Editing an antibody Fv against a Shewanella DUF1289 protein

The target is a DUF1289 domain-containing protein from Shewanella: MRSLLNEIRRCIPLNLPEASLCGGKCLGCSKKMLEMLDTEVCFWESRLDDEVPGLADLKSLQRLAERTHKILKRNQLV

The starting antibody Fv, numbered sequentially along each chain, is: VH: QVQLVQSGAEVKKPGASVKVSCRASGYTFTDYYISWVRQAPGQGLEWMGWISTKDGLTDYSQKLQGRVTMTTDTSTNTVYMELRTLQSDDTAVYYCARETDEEPTSSGYEDDIVWGQGTTVTVSS VL: DVVMTQSPLSLPVTLGQPASISCRSSQSLVNRDGDTYLNWFQQGPGQSPRRLIYKVSNRASGVPDRFSGSGSGTDFTLKISRVEAEDVGVYYCMQESRLPPTFGGGTKVEIK

Predicted starting complex, target first:
Amino acid sequence: MRSLLNEIRRCIPLNLPEASLCGGKCLGCSKKMLEMLDTEVCFWESRLDDEVPGLADLKSLQRLAERTHKILKRNQLV
Amino acid sequence: QVQLVQSGAEVKKPGASVKVSCRASGYTFTDYYISWVRQAPGQGLEWMGWISTKDGLTDYSQKLQGRVTMTTDTSTNTVYMELRTLQSDDTAVYYCARETDEEPTSSGYEDDIVWGQGTTVTVSS
Amino acid sequence: DVVMTQSPLSLPVTLGQPASISCRSSQSLVNRDGDTYLNWFQQGPGQSPRRLIYKVSNRASGVPDRFSGSGSGTDFTLKISRVEAEDVGVYYCMQESRLPPTFGGGTKVEIK
């Protein structure tokens, strides 16, 4: 889990300024996907000492990260 | 047909390393994770770790952390497992396994786990 | 790590009779997503393992309907309604709700 969280932060700009997401027409899919991914990343980062993830949690987070990256790439934000 | 073919049996001395290969065919290699599981003679199954074939990210069992390395070669659809600093209690049959897909079909059924044939590693002094 | 405890260790059965295997986990296997990632595997002599059951009660593809899984939380059961000769081998429960995945010690099913 920690390796996956670190890779997500390295490859995906979770802290992209709202102005970059809202500057012009409808980048709403990118904003929504970044918010969803940021929520999951922050959840696991805060909880790994107290909660042990399962394989399904790793797969789910990786899938969400991949979908987010594809949408960002389509919208030229990465 | 989905298939995982492993490298042949190995005999090693304590302190040596072993690298077992697992070649995948019959499916899209980067769509599935590969796990490694071992079984000592007359014993149960022990999970060693898994690798994401898409990005090469790994997760290892705490018992083996620091001694195990898993890698992929997408040009040959092959996963490698290397276990270092071998001890006699590392004697086992080593299996690679293709994990199920996370996305069930419209019928709601997951793909089956597919296992390699196993690789016997013997560590003797 | 989650300790998986199987019973019995050896289960001699008569052909055509039912068999039941118990698996207990040291902690709840209910995941954050509400699912329970408890699997059952069968391993014939000299064979690679084969998955029978996933998520407590779902049969894997090609598994006969004489196999059924049940349970919740920490207590799980695999049942074979009528044992056939091909059912001999070692049966393992395995959890993947809490990394690392862990296996039970196995139950050897053999024909009397």
């Amino acid at each position: 889990m920690r390796s996956l969280l670190n890779e997500i932060r390295r490859c995906i700009p979770l802290n992209l300024p709202e102005a970059s997401l809202c500057g012009g027409k409808c980048l709403g899919c990118s904003k929504k996907m970044l918010e969803m991914l940021d929520t999951e990343v922050c959840f696991w980062e805060s909880r790994l000492d107290d909660e042990v993830p399962g394989l399904a949690d790793l797969k789910s987070l990786q899938r969400l990260a991949e979908r987010t990256h594809k949408i960002l790439k389509r919208n030229q934000l990465v | 047909q989905v298939q995982l073919v492993q490298s042949g049996a190995e005999v090693k001395k304590p302190g040596a390393s072993v690298k077992v290969s697992c070649r995948a065919s019959g499916y899209t290699f980067t769509d599935y994770y590969i796990s490694w599981v071992r079984q000592a003679p007359g014993q149960g199954l022990e999970w060693m770790g898994w690798i994401s074939t898409k990005d090469g990210l790994t997760d290892y069992s705490q018992k083996l952390q620091g001694r195990v390395t898993m890698t992929t070669d997408t040009s040959t659809n092959t996963v490698y497992m290397e276990l270092r600093t071998l001890q006699s209690d590392d004697t086992a049959v080593y299996y690679c396994a293709r994990e199920t897909d996370e996305e069930p079909t419209s019928s709601g059924y997951e793909d089956d786990i597919v296992w390699g044939q196993g690789t016997t590693v013997t560590v003797s002094s | 790590d989650v300790v998986m405890t199987q019973s019995p260790l050896s289960l001699p059965v008569t052909l055509g009779q039912p068999a039941s295997i118990s698996c207990r986990s040291s902690q709840s296997l209910v995941n954050r997503d509400g699912d329970t990632y408890l699997n059952w595997f069968q391993q014939g002599p000299g064979q690679s393992p084969r998955r029978l059951i996933y998520k407590v009660s779902n049969r894997a593809s090609g598994v006969p309907d004489r196999f059924s899984g049940s349970g919740s939380g920490t207590d799980f059961t695999l049942k074979i309604s009528r044992v056939e000769a091909e059912d001999v081998g070692v049966y393992y429960c395995m959890q993947e709700s809490r990394l690392p995945p862990t296996f039970g010690g196995g139950t050897k099913v053999e024909i009397k």

All structures here, and all verdicts on whether binding rises, falls or holds, are computed rather than measured.

Is the variant with leucine in place of VH Trp50 predicted to bind the target worse? No, better, and it becomes the working design. In CDR-H2, the tryptophan rests against target Leu55 and Leu58, whereas the smaller leucine only grazes Leu55. Lost contact does not explain a gain, though less bulk may let the surfaces settle together more easily.

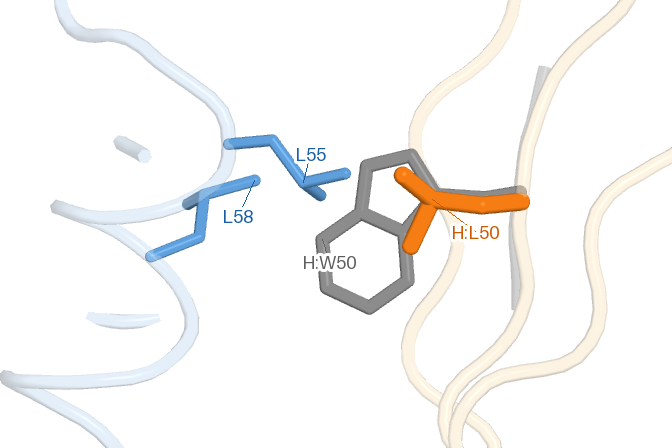
Leucine (orange) in place of VH Trp50 (gray), with target Leu55 and Leu58 in blue. Each close-up shows one of several predicted models, with close polar atoms joined by dashes; only those that persist from model to model count as bonds in the text.

Is phenylalanine in place of VH Leu57 deleterious to predicted binding? No, it is advantageous and is kept. Leucine touches target Leu4 and Glu7; the ring lies against Leu4, Leu58 and Gln62, and VH Asp59 also reaches target Leu58. Better cover of these hydrophobic residues probably outweighs a lost salt bridge between VH Lys54 and target Glu66.

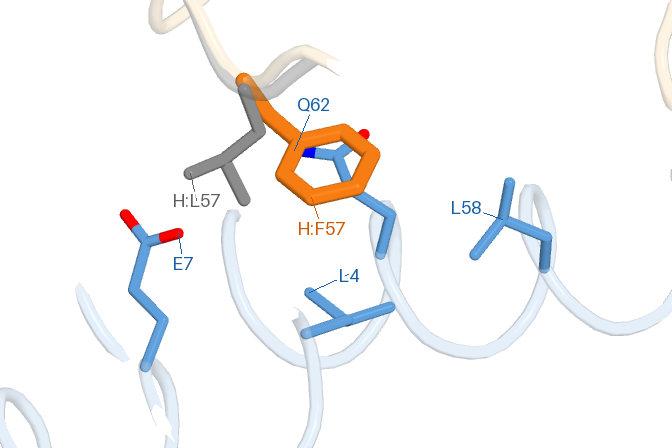
Phenylalanine in place of VH Leu57, with target Leu4, Glu7, Leu58 and Gln62.

Tryptophan in place of VH Phe57, leucine in place of VL Glu96 and lysine in place of VL Ser97: gain, loss or wash? A large predicted loss, so all are dropped. Both VL positions still form backbone hydrogen bonds to the target. However, target Gln62 loses its contact with the ring and its hydrogen bond to VH Asp55, which now sits near the like-charged target Glu7. No single edit can be blamed.

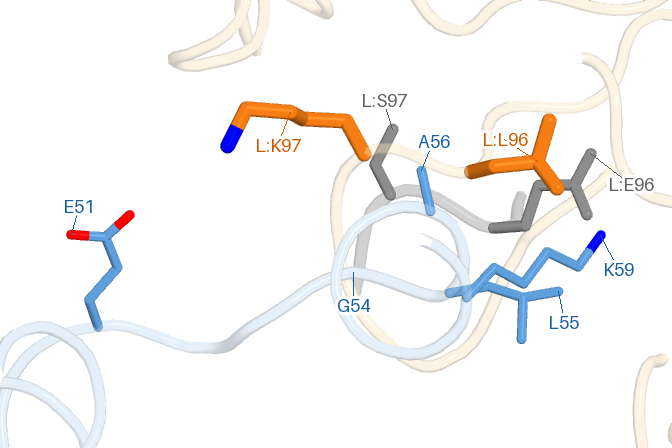
Leucine in place of VL Glu96 and lysine in place of VL Ser97, with target Gly54, Leu55 and Ala56.

Is the antibody expected to bind better with glutamate in place of VH Asp101? No, about the same, and the working design stands. The longer CDR-H3 side chain forms a salt bridge with target Arg63, where aspartate has no lasting contact. Meanwhile VH Glu102 loses its bridge to target Lys59, so the two changes may cancel.

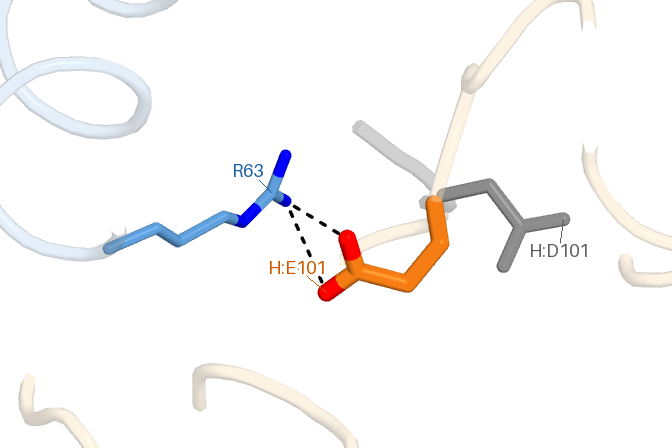
Glutamate in place of VH Asp101, with target Arg63.

Do serine in place of VH Tyr33, asparagine in place of VH Asp59 and valine in place of VL Glu96 raise predicted binding? They don't; they lower it sharply and are discarded. The tyrosine lies along target Lys59, Gln62 and Arg63, the aspartate meets target Leu58, and the glutamate meets target Leu55. The variant cannot be placed reliably on the target, so its contacts offer no explanation.

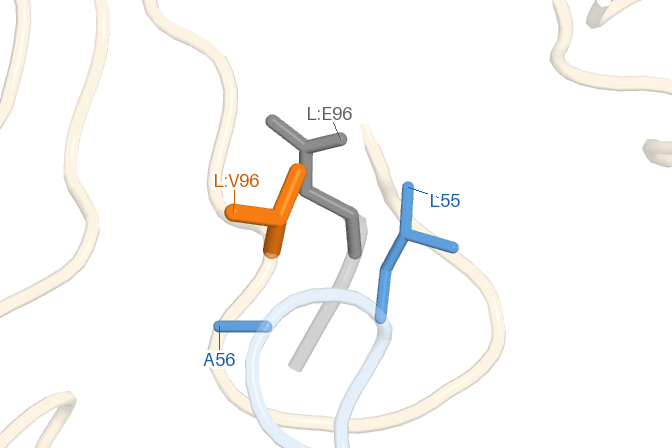
Valine in place of VL Glu96, with target Leu55 and Ala56.

Is the variant with lysine in place of VH Asp55 expected to bind worse? Yes, worse, so this round leaves the working design alone. Aspartate hydrogen-bonds to target Gln62 and leans on Glu66, while lysine only skims both, despite a charge that could suit glutamate. VH Lys54 also leaves target Glu66, and VH Glu102 loses its salt bridge. Together these losses plausibly explain the drop.

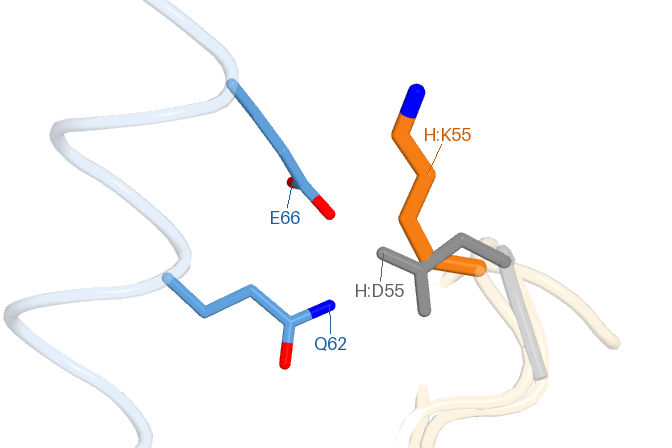
Lysine in place of VH Asp55, with target Gln62 and Glu66.

Are phenylalanine in place of VH Tyr33, aspartate in place of VH Glu102 and glycine in place of VL Asn31 deleterious? No, the set is predicted to be neutral and is not adopted. Phenylalanine gives up hydrogen bonds to target Lys59 and Gln62 but still covers both, along with Arg63. The shorter aspartate loses the bridge to target Lys59, and glycine removes only faint contacts. The ring at VH position 33 may matter more than its hydroxyl, though this round does not isolate it.

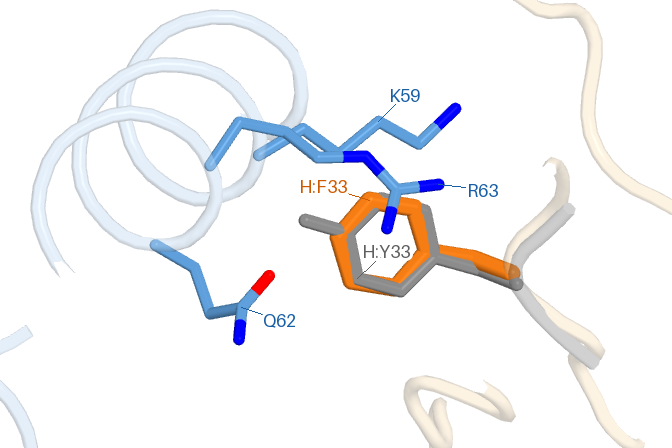
Phenylalanine in place of VH Tyr33, with target Lys59, Gln62 and Arg63.

A quick check on tyrosine in place of VL Glu96: gain, loss or wash? A predicted loss, and glutamate stays. Either residue at this CDR-L3 position sits against target Leu55 and shares a backbone hydrogen bond with it, so the contacts do not account for the difference.

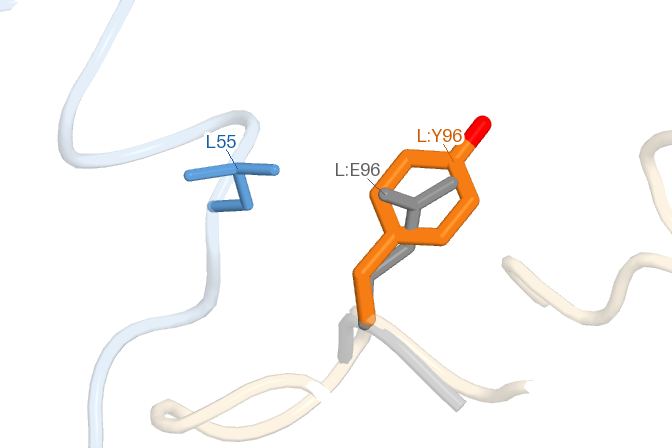
Tyrosine in place of VL Glu96, with target Leu55.

Is modelled binding better with tryptophan in place of VH Leu50, tyrosine in place of VH Phe57 and glycine in place of VH Glu102? No, worse, and none is kept. Tryptophan presses on target Leu55, Leu58 and Lys59. Tyrosine hydrogen-bonds to the backbone of target Met1 but leaves Gln62, and glycine cannot form the salt bridge to target Lys59. The result fits the earlier preference for leucine at VH position 50, but any of the edits could contribute.

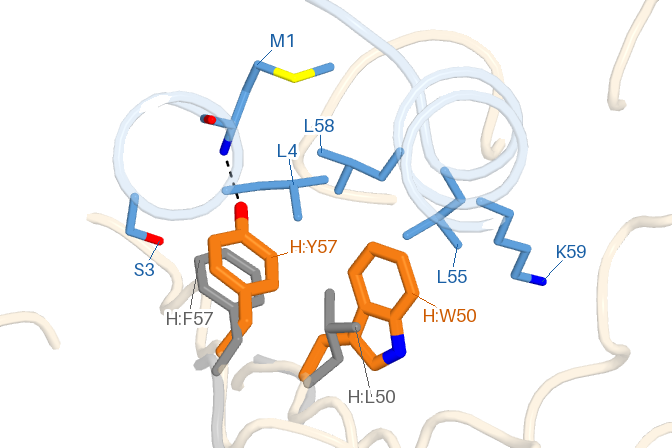
Tyrosine in place of VH Phe57 and tryptophan in place of VH Leu50, with target Met1, Ser3, Leu4, Leu55, Leu58 and Lys59.

Does asparagine in place of VH Thr30 raise binding? It doesn't; predicted binding is flat, so threonine remains. Neither residue holds a contact with the target from this CDR-H1 position, which probably explains the tolerance.

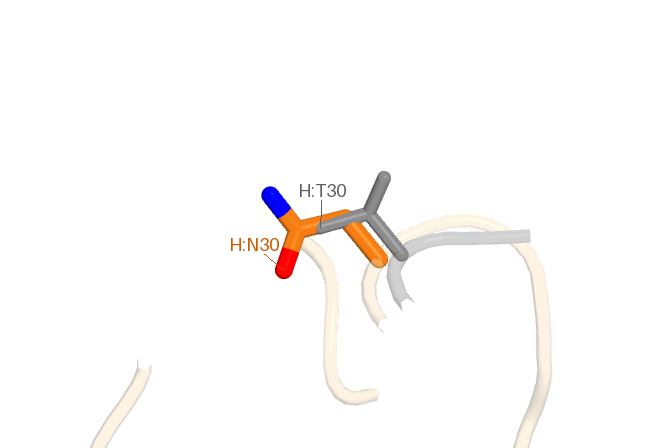
Asparagine in place of VH Thr30, with no target residue near enough to draw.

Is the variant with aspartate in place of VH Lys54, lysine in place of VH Asp55 and leucine in place of VH Glu102 predicted to bind worse? No, better, and all three enter the working design. Both new CDR-H2 residues make backbone hydrogen bonds to target Glu66, although the aspartate brings a like charge close to it. The lysine now lies against target Cys11 and His69, and the leucine keeps contact with target Lys59 without a salt bridge.

Elsewhere, VH Trp47 and VH Leu50 close onto target Leu58, while VH Tyr33 loses its hydrogen bond to target Gln62, suggesting that the interface has reseated. The same lysine alone lowers predicted binding, so its effect appears to depend on its companions.

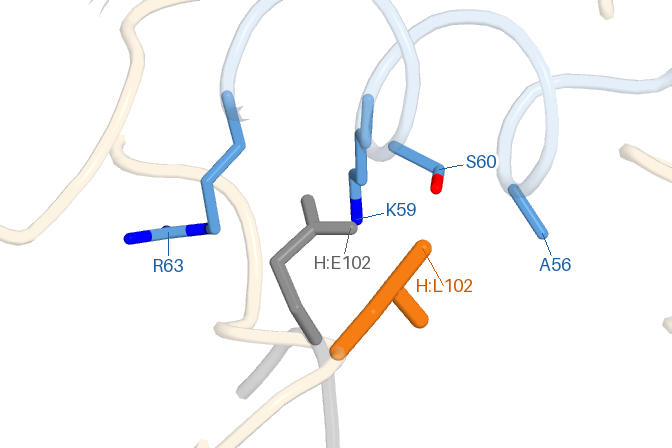
Leucine in place of VH Glu102, with target Ala56, Lys59, Ser60 and Arg63.

Is tyrosine in place of VH Ser52 deleterious to computed binding? Yes, strongly, and it is rejected. Like serine, tyrosine touches target Gln62 and Glu66 and hydrogen-bonds to the latter. Yet VH Asp31 and VH Tyr33 lose contacts with target Arg63, and VH Trp47 leaves target Leu58. The bulky ring seems to shift the antibody, and new VL contacts do not compensate.

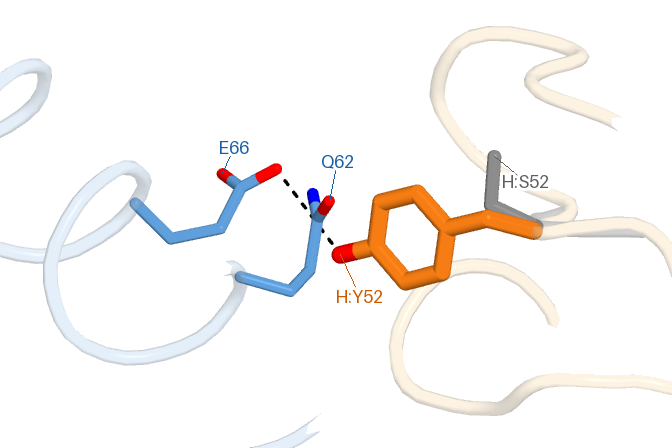
Tyrosine in place of VH Ser52, with target Gln62 and Glu66.

Threonine in place of VL Ser97: gain, loss or wash? A predicted wash, so serine stays. Both only brush the target loop at Val52, Pro53 and Gly54, where an extra methyl group apparently has little to gain or disturb.

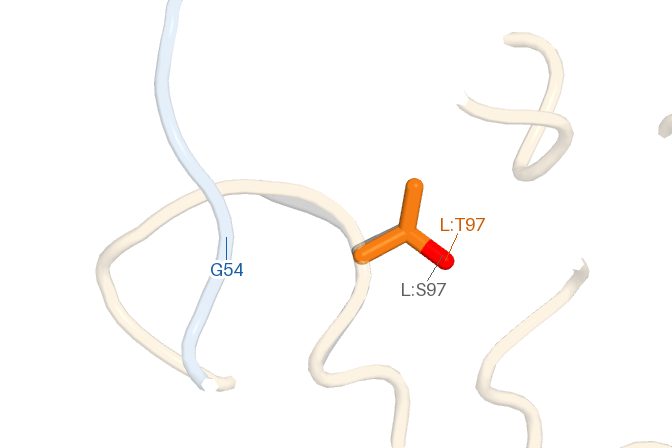
Threonine in place of VL Ser97, with target Gly54.

Is the antibody predicted to bind better with tryptophan in place of VH Leu50, glutamate in place of VH Lys55 and proline in place of VH Ser106? No, far worse, and the working design is unchanged. Tryptophan meets target Leu55 and Leu58 but loses leucine's backbone hydrogen bond to target Gln62. Glutamate gives up target Cys11 and His69 and puts a negative charge beside Glu66. Neither serine nor proline engages the target. Bulk and repulsion are plausible causes, but the edits are not separated.

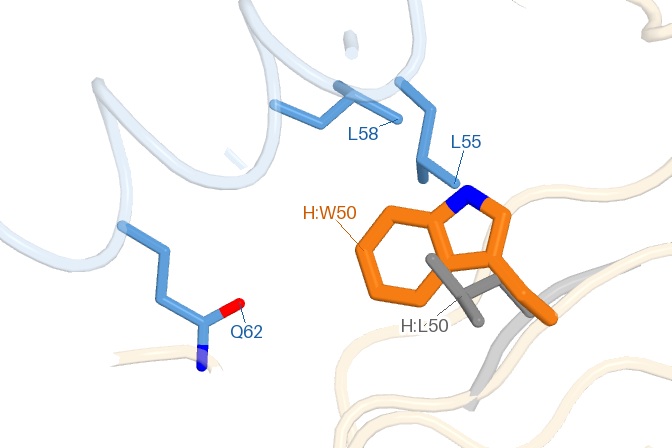
Tryptophan in place of VH Leu50, with target Leu55, Leu58 and Gln62.

Does leucine in place of VH Ser52 raise predicted binding? It doesn't; it lowers it greatly and is dropped. Leucine still touches target Gln62 but loses both packing and the hydrogen bond at Glu66. The same contacts with target Arg63 and Leu58 disappear as with tyrosine. Since tyrosine keeps the hydrogen bond and also fares badly, size is the likelier shared problem.

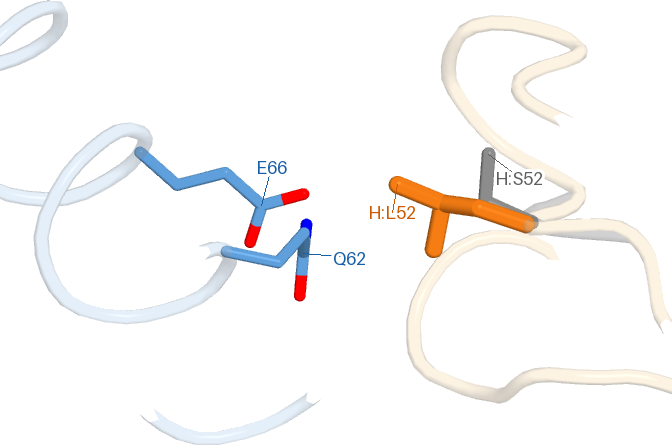
Leucine in place of VH Ser52, with target Gln62 and Glu66.

Which design comes out best overall? The one from round eleven, which has a confidently modelled interface and is predicted to bind far better than the start. Its edits all lie in VH: leucine in place of Trp50, aspartate in place of Lys54, lysine in place of Asp55, phenylalanine in place of Leu57 and leucine in place of Glu102.

Its sequence is: VH: QVQLVQSGAEVKKPGASVKVSCRASGYTFTDYYISWVRQAPGQGLEWMGLISTDKGFTDYSQKLQGRVTMTTDTSTNTVYMELRTLQSDDTAVYYCARETDLEPTSSGYEDDIVWGQGTTVTVSS VL: DVVMTQSPLSLPVTLGQPASISCRSSQSLVNRDGDTYLNWFQQGPGQSPRRLIYKVSNRASGVPDRFSGSGSGTDFTLKISRVEAEDVGVYYCMQESRLPPTFGGGTKVEIK

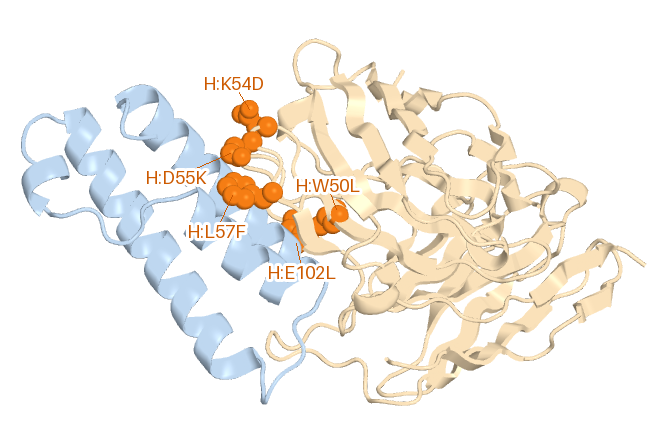
The whole final complex, with the target pale blue, the binder pale orange and the side chains that differ from the start as orange spheres.

What does this target want from a binder? The predictions favor a CDR-H2 fitted closely to the target helix bearing Leu58, Gln62 and Glu66. That means leucine over tryptophan at VH 50, a small serine at VH 52, and phenylalanine at VH 57, whose ring ends up among target Leu4, Ile8, Cys11, Ile12 and Ala65. VH Asp54, Lys55 and Leu102 are favored as a set.

Around this core, the best model keeps an aromatic ring at VH 33 against target Gln62 and Arg63. Acidic VH Glu99, Asp101 and Glu103 pair with target Lys59, Arg63 and Arg67, while VL Glu96 and Leu99 hold the target from Pro53 to Leu55 through packing and backbone hydrogen bonds. The predictions disfavor bulk at VH 52, tyrosine at VL 96 and lysine introduced alone at VH 55. They give little reward for trading one salt bridge for another, or for conservative edits at the rim.